The target is a glutaredoxin-like domain from Thermoleophilaceae.

Target sequence: MTGEELVFVGKAGCHLCLERAEWVRAAARSRGLRLVELDASLDPALERLYGRRVPVLLHRERVLAELDFGPDELASALDRLIA

Starting nanobody, numbered sequentially along its chain: QVQLVESGGGLVQAGDSLRLSCAASGRTDSIRAMGWFRQAPGKERERVASINTIIGFIDYADSVKGRFTISRDNAKRTLYLQMNTLKPEDTAVYYCAAVSRDFNLYWGQGTQVTVSS

Predicted starting complex, target first:
Amino acid sequence: MTGEELVFVGKAGCHLCLERAEWVRAAARSRGLRLVELDASLDPALERLYGRRVPVLLHRERVLAELDFGPDELASALDRLIA
Amino acid sequence: QVQLVESGGGLVQAGDSLRLSCAASGRTDSIRAMGWFRQAPGKERERVASINTIIGFIDYADSVKGRFTISRDNAKRTLYLQMNTLKPEDTAVYYCAAVSRDFNLYWGQGTQVTVSS
């Protein structure tokens, strides 16, 4: 990864993940930010690091939002990033 | 809504090679990651290899590194596992798995690989 992308980590069976992934996709698209979506279900390293923290949104390995974040919290985090 | 069908298993001798195939059909544009798992009798299912289909990041279990290679044919929506230098401990049912952008996990029915000494 080039370090410019947002990284969203989810996993199968994560009830918070789908809605938040859709928010992140829309928010990244509207801001021209690239998004990489990863899944811990098929990756033991991701499961170890993030499996109990999904959904998690990262930039340059820093957590921007995680777990039950809302759409306003997400928007604020992304606006600060591109400011 | 994704269907996965494995093929290429069989009975081989130690040291032989096999190539497994996993044909994906249905809403394959929704697939974000794929992988191969295996389960030997009396053991838990374990991940063998996986690939993120967007960026191509590949990971292997330590037990297969250097012997197995995961790859994809984008045009045919087919995932492969090339298994070289097979050992009796590789004997298992091999499953293809895929994860969709909706966080659904899909499994194939599996293909038996048996490696005799």

All structures and effects described here are computational predictions, and none has been checked by experiment.

The first design pairs S50I with I55L in CDR2 and is a poorer predicted binder than the starting nanobody, which remains the parent sequence. Ser50 hydrogen-bonds to the backbone of target Leu42, whereas isoleucine can only rest against that residue. Position 55 moves from grazing target Val36 to contacting Leu38. The lost hydrogen bond is a plausible cost, though the mutations are not separated.

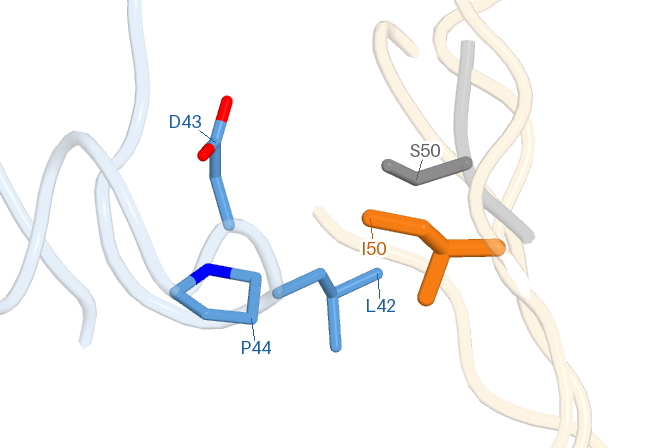
S50I is shown near target Leu42, Asp43 and Pro44, with the old side chain gray, the new one orange and target residues blue. The close-ups each come from a single predicted structure, whose polar contacts are dashed; some don't hold up in repeat predictions, and the text doesn't count them.

L105F, in CDR3, is predicted to boost binding and enters the parent sequence. Leucine reaches only target Ala12, while the broader ring also covers Ser41 and Leu42, probably burying more surface. Elsewhere, binder Ala33 meets target Leu42, Ile55 meets Met1 and Leu38, and Asp102 slips away from Leu18.

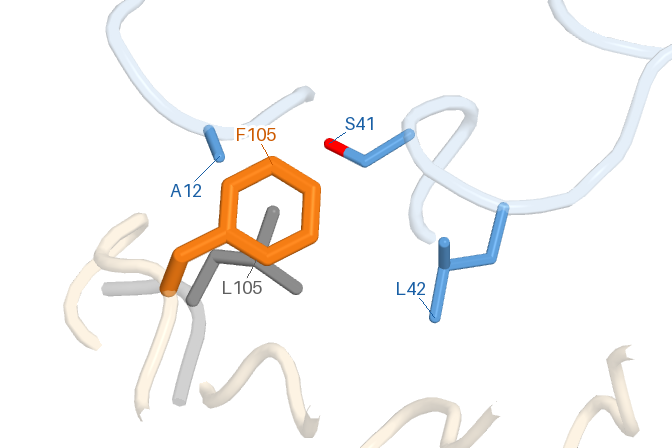
L105F is shown with target Ala12, Ser41 and Leu42.

N52E with F103R is computed to be strongly unfavorable, leaving no reliable model of the complex. Binder Asn52 only brushes target Leu38 and Asp43, but Phe103 nestles among Phe8, Gly10, Lys11, Cys17, Leu18 and Ala21, with a hydrogen bond between its backbone and that of Gly13. This largely nonpolar pocket probably suits arginine poorly, though Glu52 may contribute.

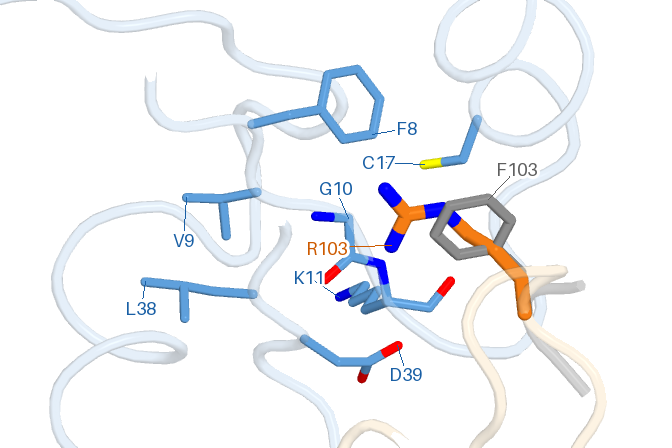
F103R is laid onto the parent's pose near target Phe8, Gly10, Lys11, Cys17 and Asp39.

Combining I54F, R101Y, D102P and F105H is predicted to diminish binding sharply, and the nanobody cannot be placed with confidence. In the parent sequence, Ile54 lies against target Leu38, while Arg101 forms a salt bridge with target Glu37 and a backbone hydrogen bond with Arg25. Tyrosine cannot keep the salt bridge, proline constrains CDR3, and histidine makes position 105 more polar. Any of these could matter.

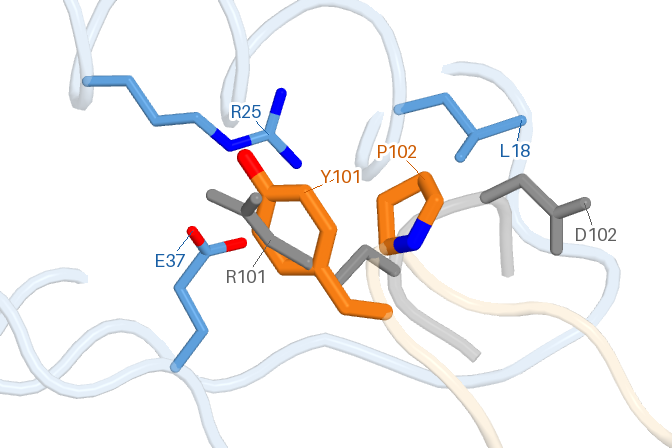
R101Y and D102P are shown with target Leu18, Arg25 and Glu37.

The predicted effect of G35P, I54V, I55R and R101N is also strongly negative, with no dependable binding geometry. Arg101's charge is again removed, and a new charge replaces Ile55 beside the nonpolar target residues Met1 and Leu38. Proline may also distort the strand at binder position 35, at the end of CDR1.

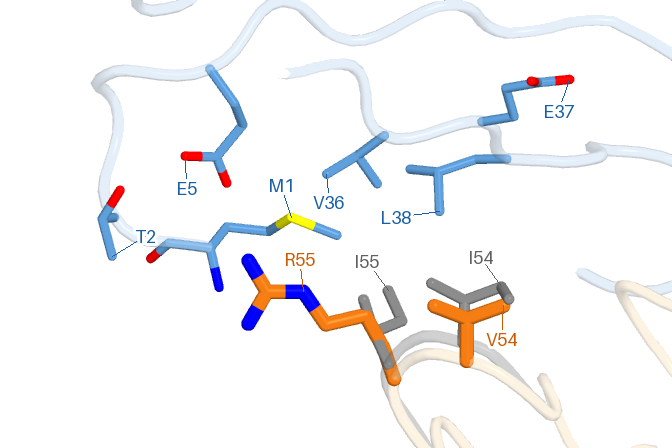
I55R and I54V are laid onto the parent's pose near target Met1, Val36, Glu37 and Leu38.

T53V with I55L gives a better predicted binder, and both CDR2 mutations are carried forward. Position 53 makes no lasting contact with either side chain, and Leu55 keeps target Leu38 while losing Met1, so the contacts do not explain the gain. Since I55L is accommodated here, S50I becomes the likelier liability in the first design.

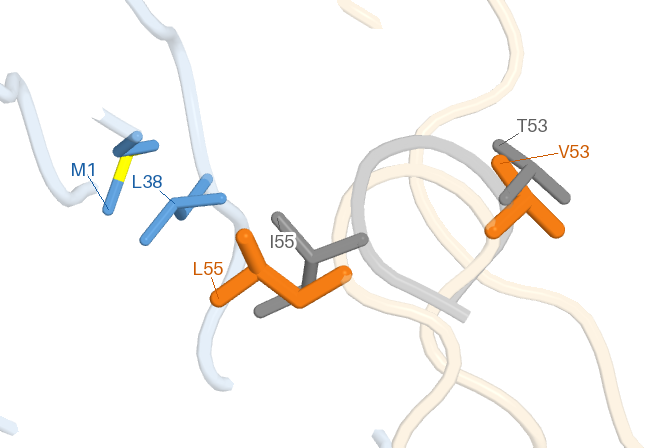
I55L and T53V are shown with target Met1 and Leu38.

D59S is predicted to be neutral and is not adopted. The shorter CDR2 side chain draws back from target Pro44, and binder Ile54 loses touch with Leu38. Neither contact seems decisive here.

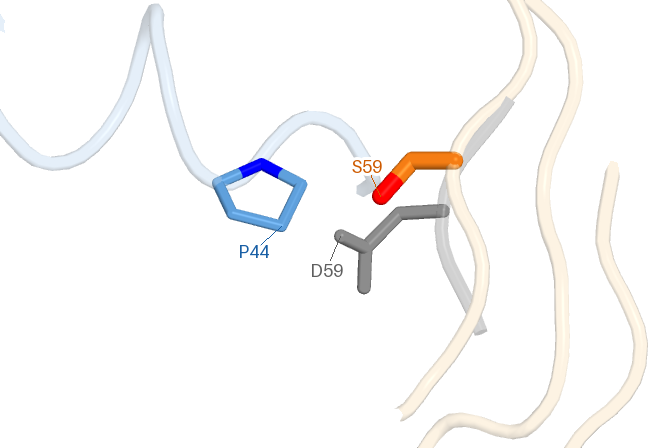
D59S is shown with target Pro44.

R101K with F105M is predicted to be deleterious. Lys101 preserves the backbone hydrogen bond with target Arg25 but neither the packing against it nor the salt bridge with Glu37. Binder Arg32 takes over that bridge, coming close to the like-charged Arg25. Met105 retains target Ala12 and Leu42 but misses Ser41. Either conservative mutation could be responsible.

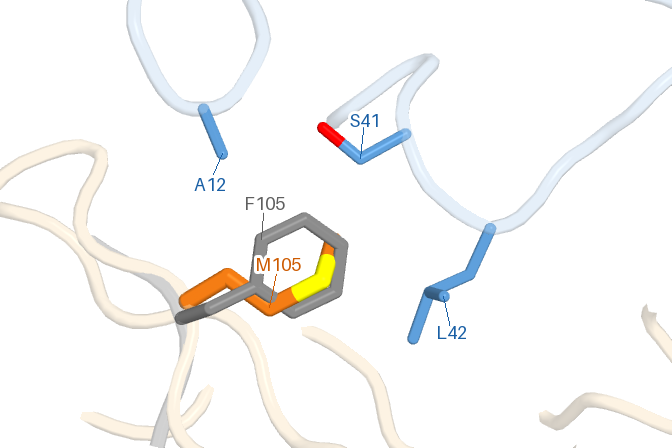
F105M is shown with target Ala12, Ser41 and Leu42.

F103H leaves predicted binding about the same, and the parent sequence keeps phenylalanine. Histidine stays against target Phe8, Gly10 and Cys17 but gives up Lys11, Leu18, Ala21 and the Gly13 backbone bond. In exchange it hydrogen-bonds to target Asp39, which binder Arg32 now also touches. A polar bond at the rim apparently offsets a less completely filled pocket.

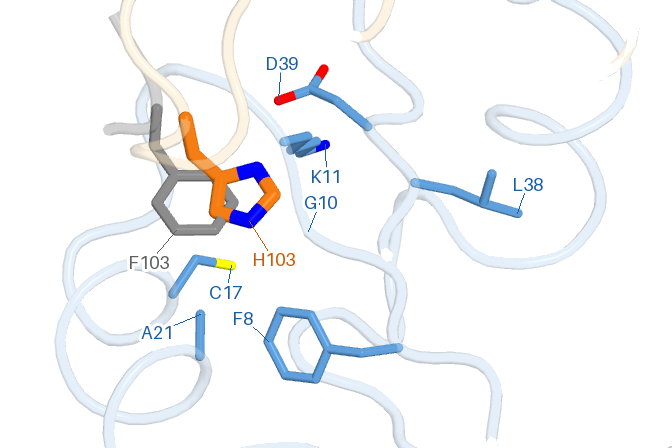
F103H is shown among target Phe8, Gly10, Lys11, Cys17, Ala21 and Asp39.

R32K, in CDR1, is computed to be unfavorable. Lysine keeps the contact with target Glu37 and adds a salt bridge to Asp39, but binder Phe103 loses target Lys11. The new ion pair may not repay the cost of shedding water, or it may disturb the neighboring pocket.

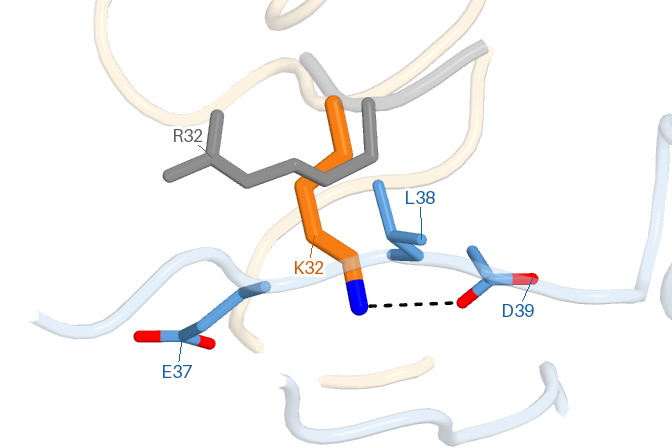
R32K is shown with target Glu37, Leu38 and Asp39.

F105E yields a much poorer predicted binder. Glutamate touches only target Ala12, abandoning Ser41 and Leu42. Binder Ile54 also leaves target Leu38, and Phe103 loses its backbone bond to Gly13. A carboxylate is probably ill suited to this uncharged patch, and losing the ring seems to loosen the wider interface.

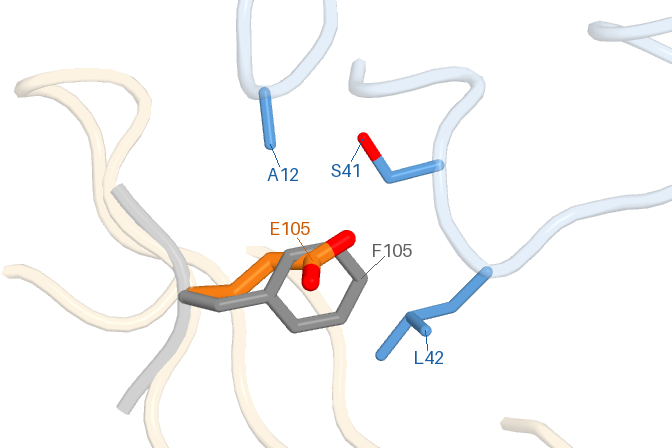
F105E is shown with target Ala12, Ser41 and Leu42.

Together, R32T, I54P, F57T and S100L are predicted to be beneficial, and all pass into the parent sequence. Thr32 only skims target Glu37 and Asp39, Pro54 maintains the contact with Leu38, Thr57 comes just within reach of Asp43, and Leu100 loses serine's faint contact with Asp39. These contacts offer no clear explanation. Proline might stiffen CDR2 usefully, but no single mutation can be credited.

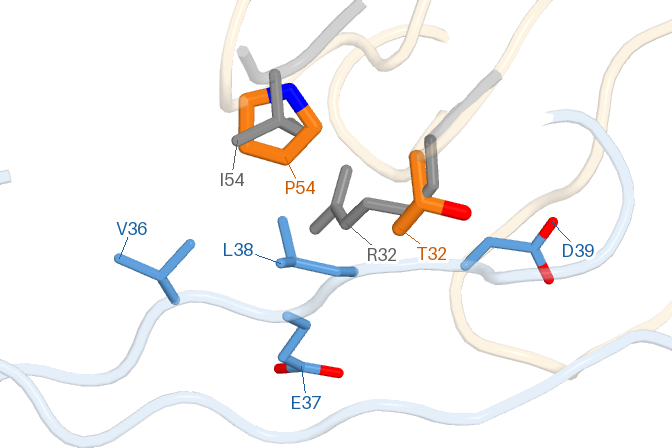
I54P and R32T are shown with target Val36, Glu37, Leu38 and Asp39.

The design carrying S50R, D59N, R101H and D102Y is computed to be highly unfavorable and has no credible docked structure. Arginine may crowd the spot where the small Ser50 bonds to the backbone of target Leu42, and histidine is unlikely to reproduce Arg101's salt bridge with target Glu37.

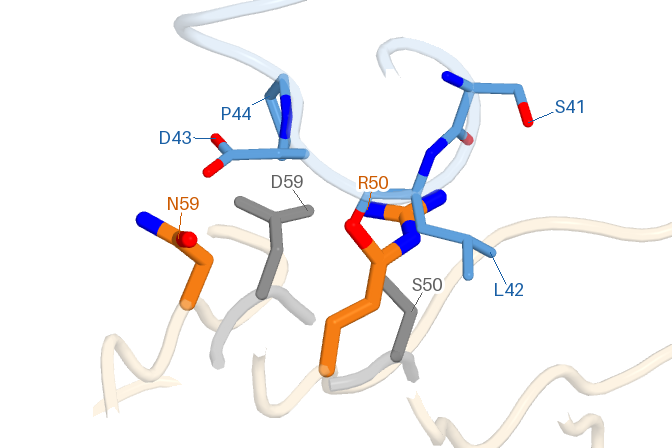
S50R and D59N are shown with target Ser41, Leu42, Asp43 and Pro44.

S50R and D59N, now with D102E and F105L, are again predicted to diminish binding greatly, with the complex left uncertain. Keeping Arg101 is thus not enough. Binder position 59 has tolerated serine, Asp102 merely grazes target Leu18, and Leu105 was present at the start, so suspicion falls on S50R, although it is never tested alone.

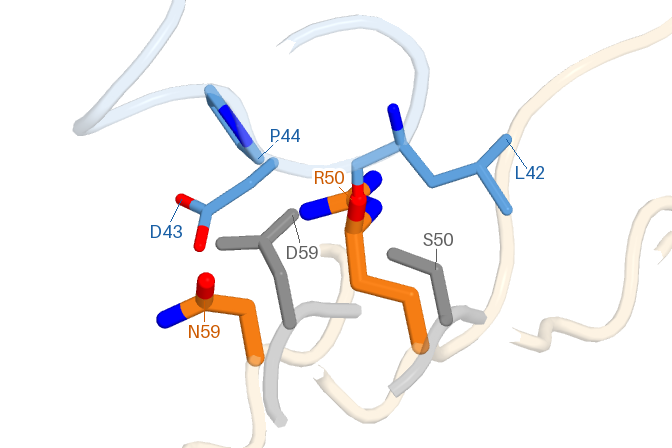
S50R and D59N are shown with target Leu42, Asp43 and Pro44.

For N52D, in CDR2, the predicted effect is negative. In the current parent sequence, Asn52 hydrogen-bonds to target Asp43. Aspartate has nearly the same shape but replaces that bond with a close approach of negative charges. Repulsion probably outweighs the new contacts of binder Arg47 with target Leu42 and of Leu55 with Val36.

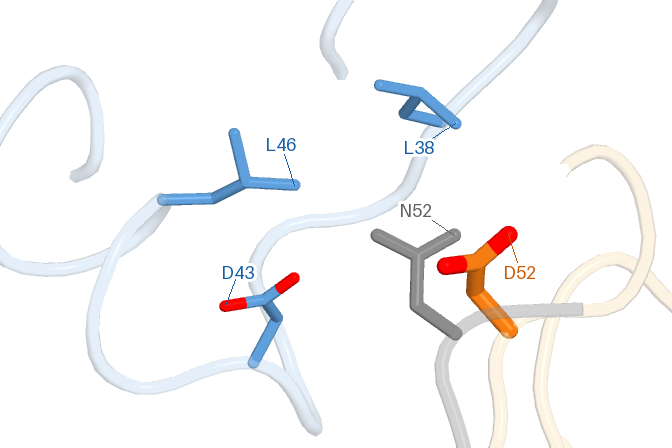
N52D is shown with target Leu38, Asp43 and Leu46.

T32H, V99Y, D102M and F105Y make a far poorer predicted binder, for which no trustworthy arrangement emerges. Binder Val99 fits against target Asp39 and Leu42, where tyrosine may be too bulky, and Tyr105 adds a hydroxyl to a ring that lay against target Ala12, Ser41 and Leu42. The individual effects cannot be separated.

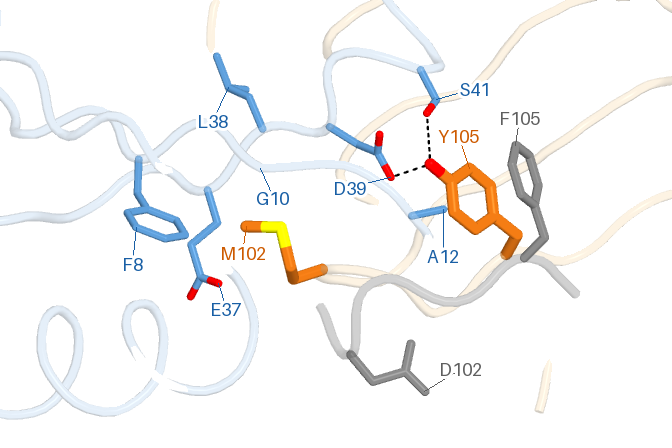
F105Y and D102M are shown near target Phe8, Ala12, Asp39 and Ser41.

The best design carries R32T, T53V, I54P, I55L, F57T, S100L and L105F. It has a confidently modelled interface and is a far better predicted binder than the starting nanobody.

Final sequence: QVQLVESGGGLVQAGDSLRLSCAASGRTDSITAMGWFRQAPGKERERVASINVPLGTIDYADSVKGRFTISRDNAKRTLYLQMNTLKPEDTAVYYCAAVLRDFNFYWGQGTQVTVSS

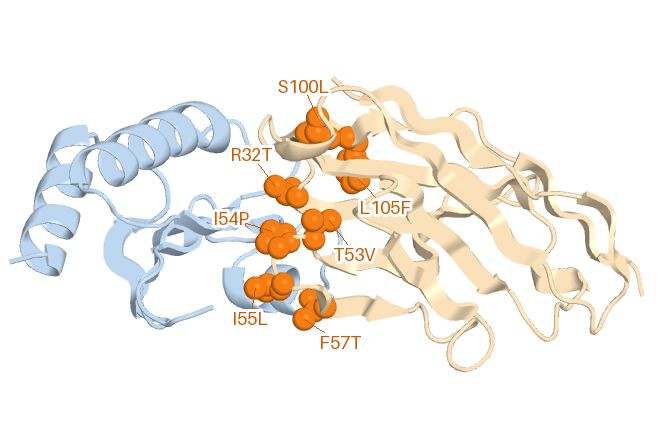
The final complex is shown with the target pale blue, the binder pale orange and the side chains that differ from the start as orange spheres.

Against this target, the predictions favor aromatic rings in CDR3. Phe103 fills the pocket lined by target Phe8, Cys17, Leu18 and Ala21, with histidine a comparable alternative, while Phe105 spans Ala12, Ser41 and Leu42. Target Leu42 is also enclosed by binder Ala33, Phe37 and Val99, and the nonpolar Pro54 and Leu55 cover target Leu38. The favored polar partners are a small Ser50 for the target's Leu42 backbone, an uncharged Asn52 for its Asp43, and Arg101 for its Glu37 and Arg25, although the evidence at positions 50 and 101 comes only from combined mutations.

The predictions disfavor negative charge at binder positions 52 and 105 and lysine at 32, despite its extra salt bridge. Less directly, they argue against bulk at 50 and 99, arginine at 103 and replacement of Arg101.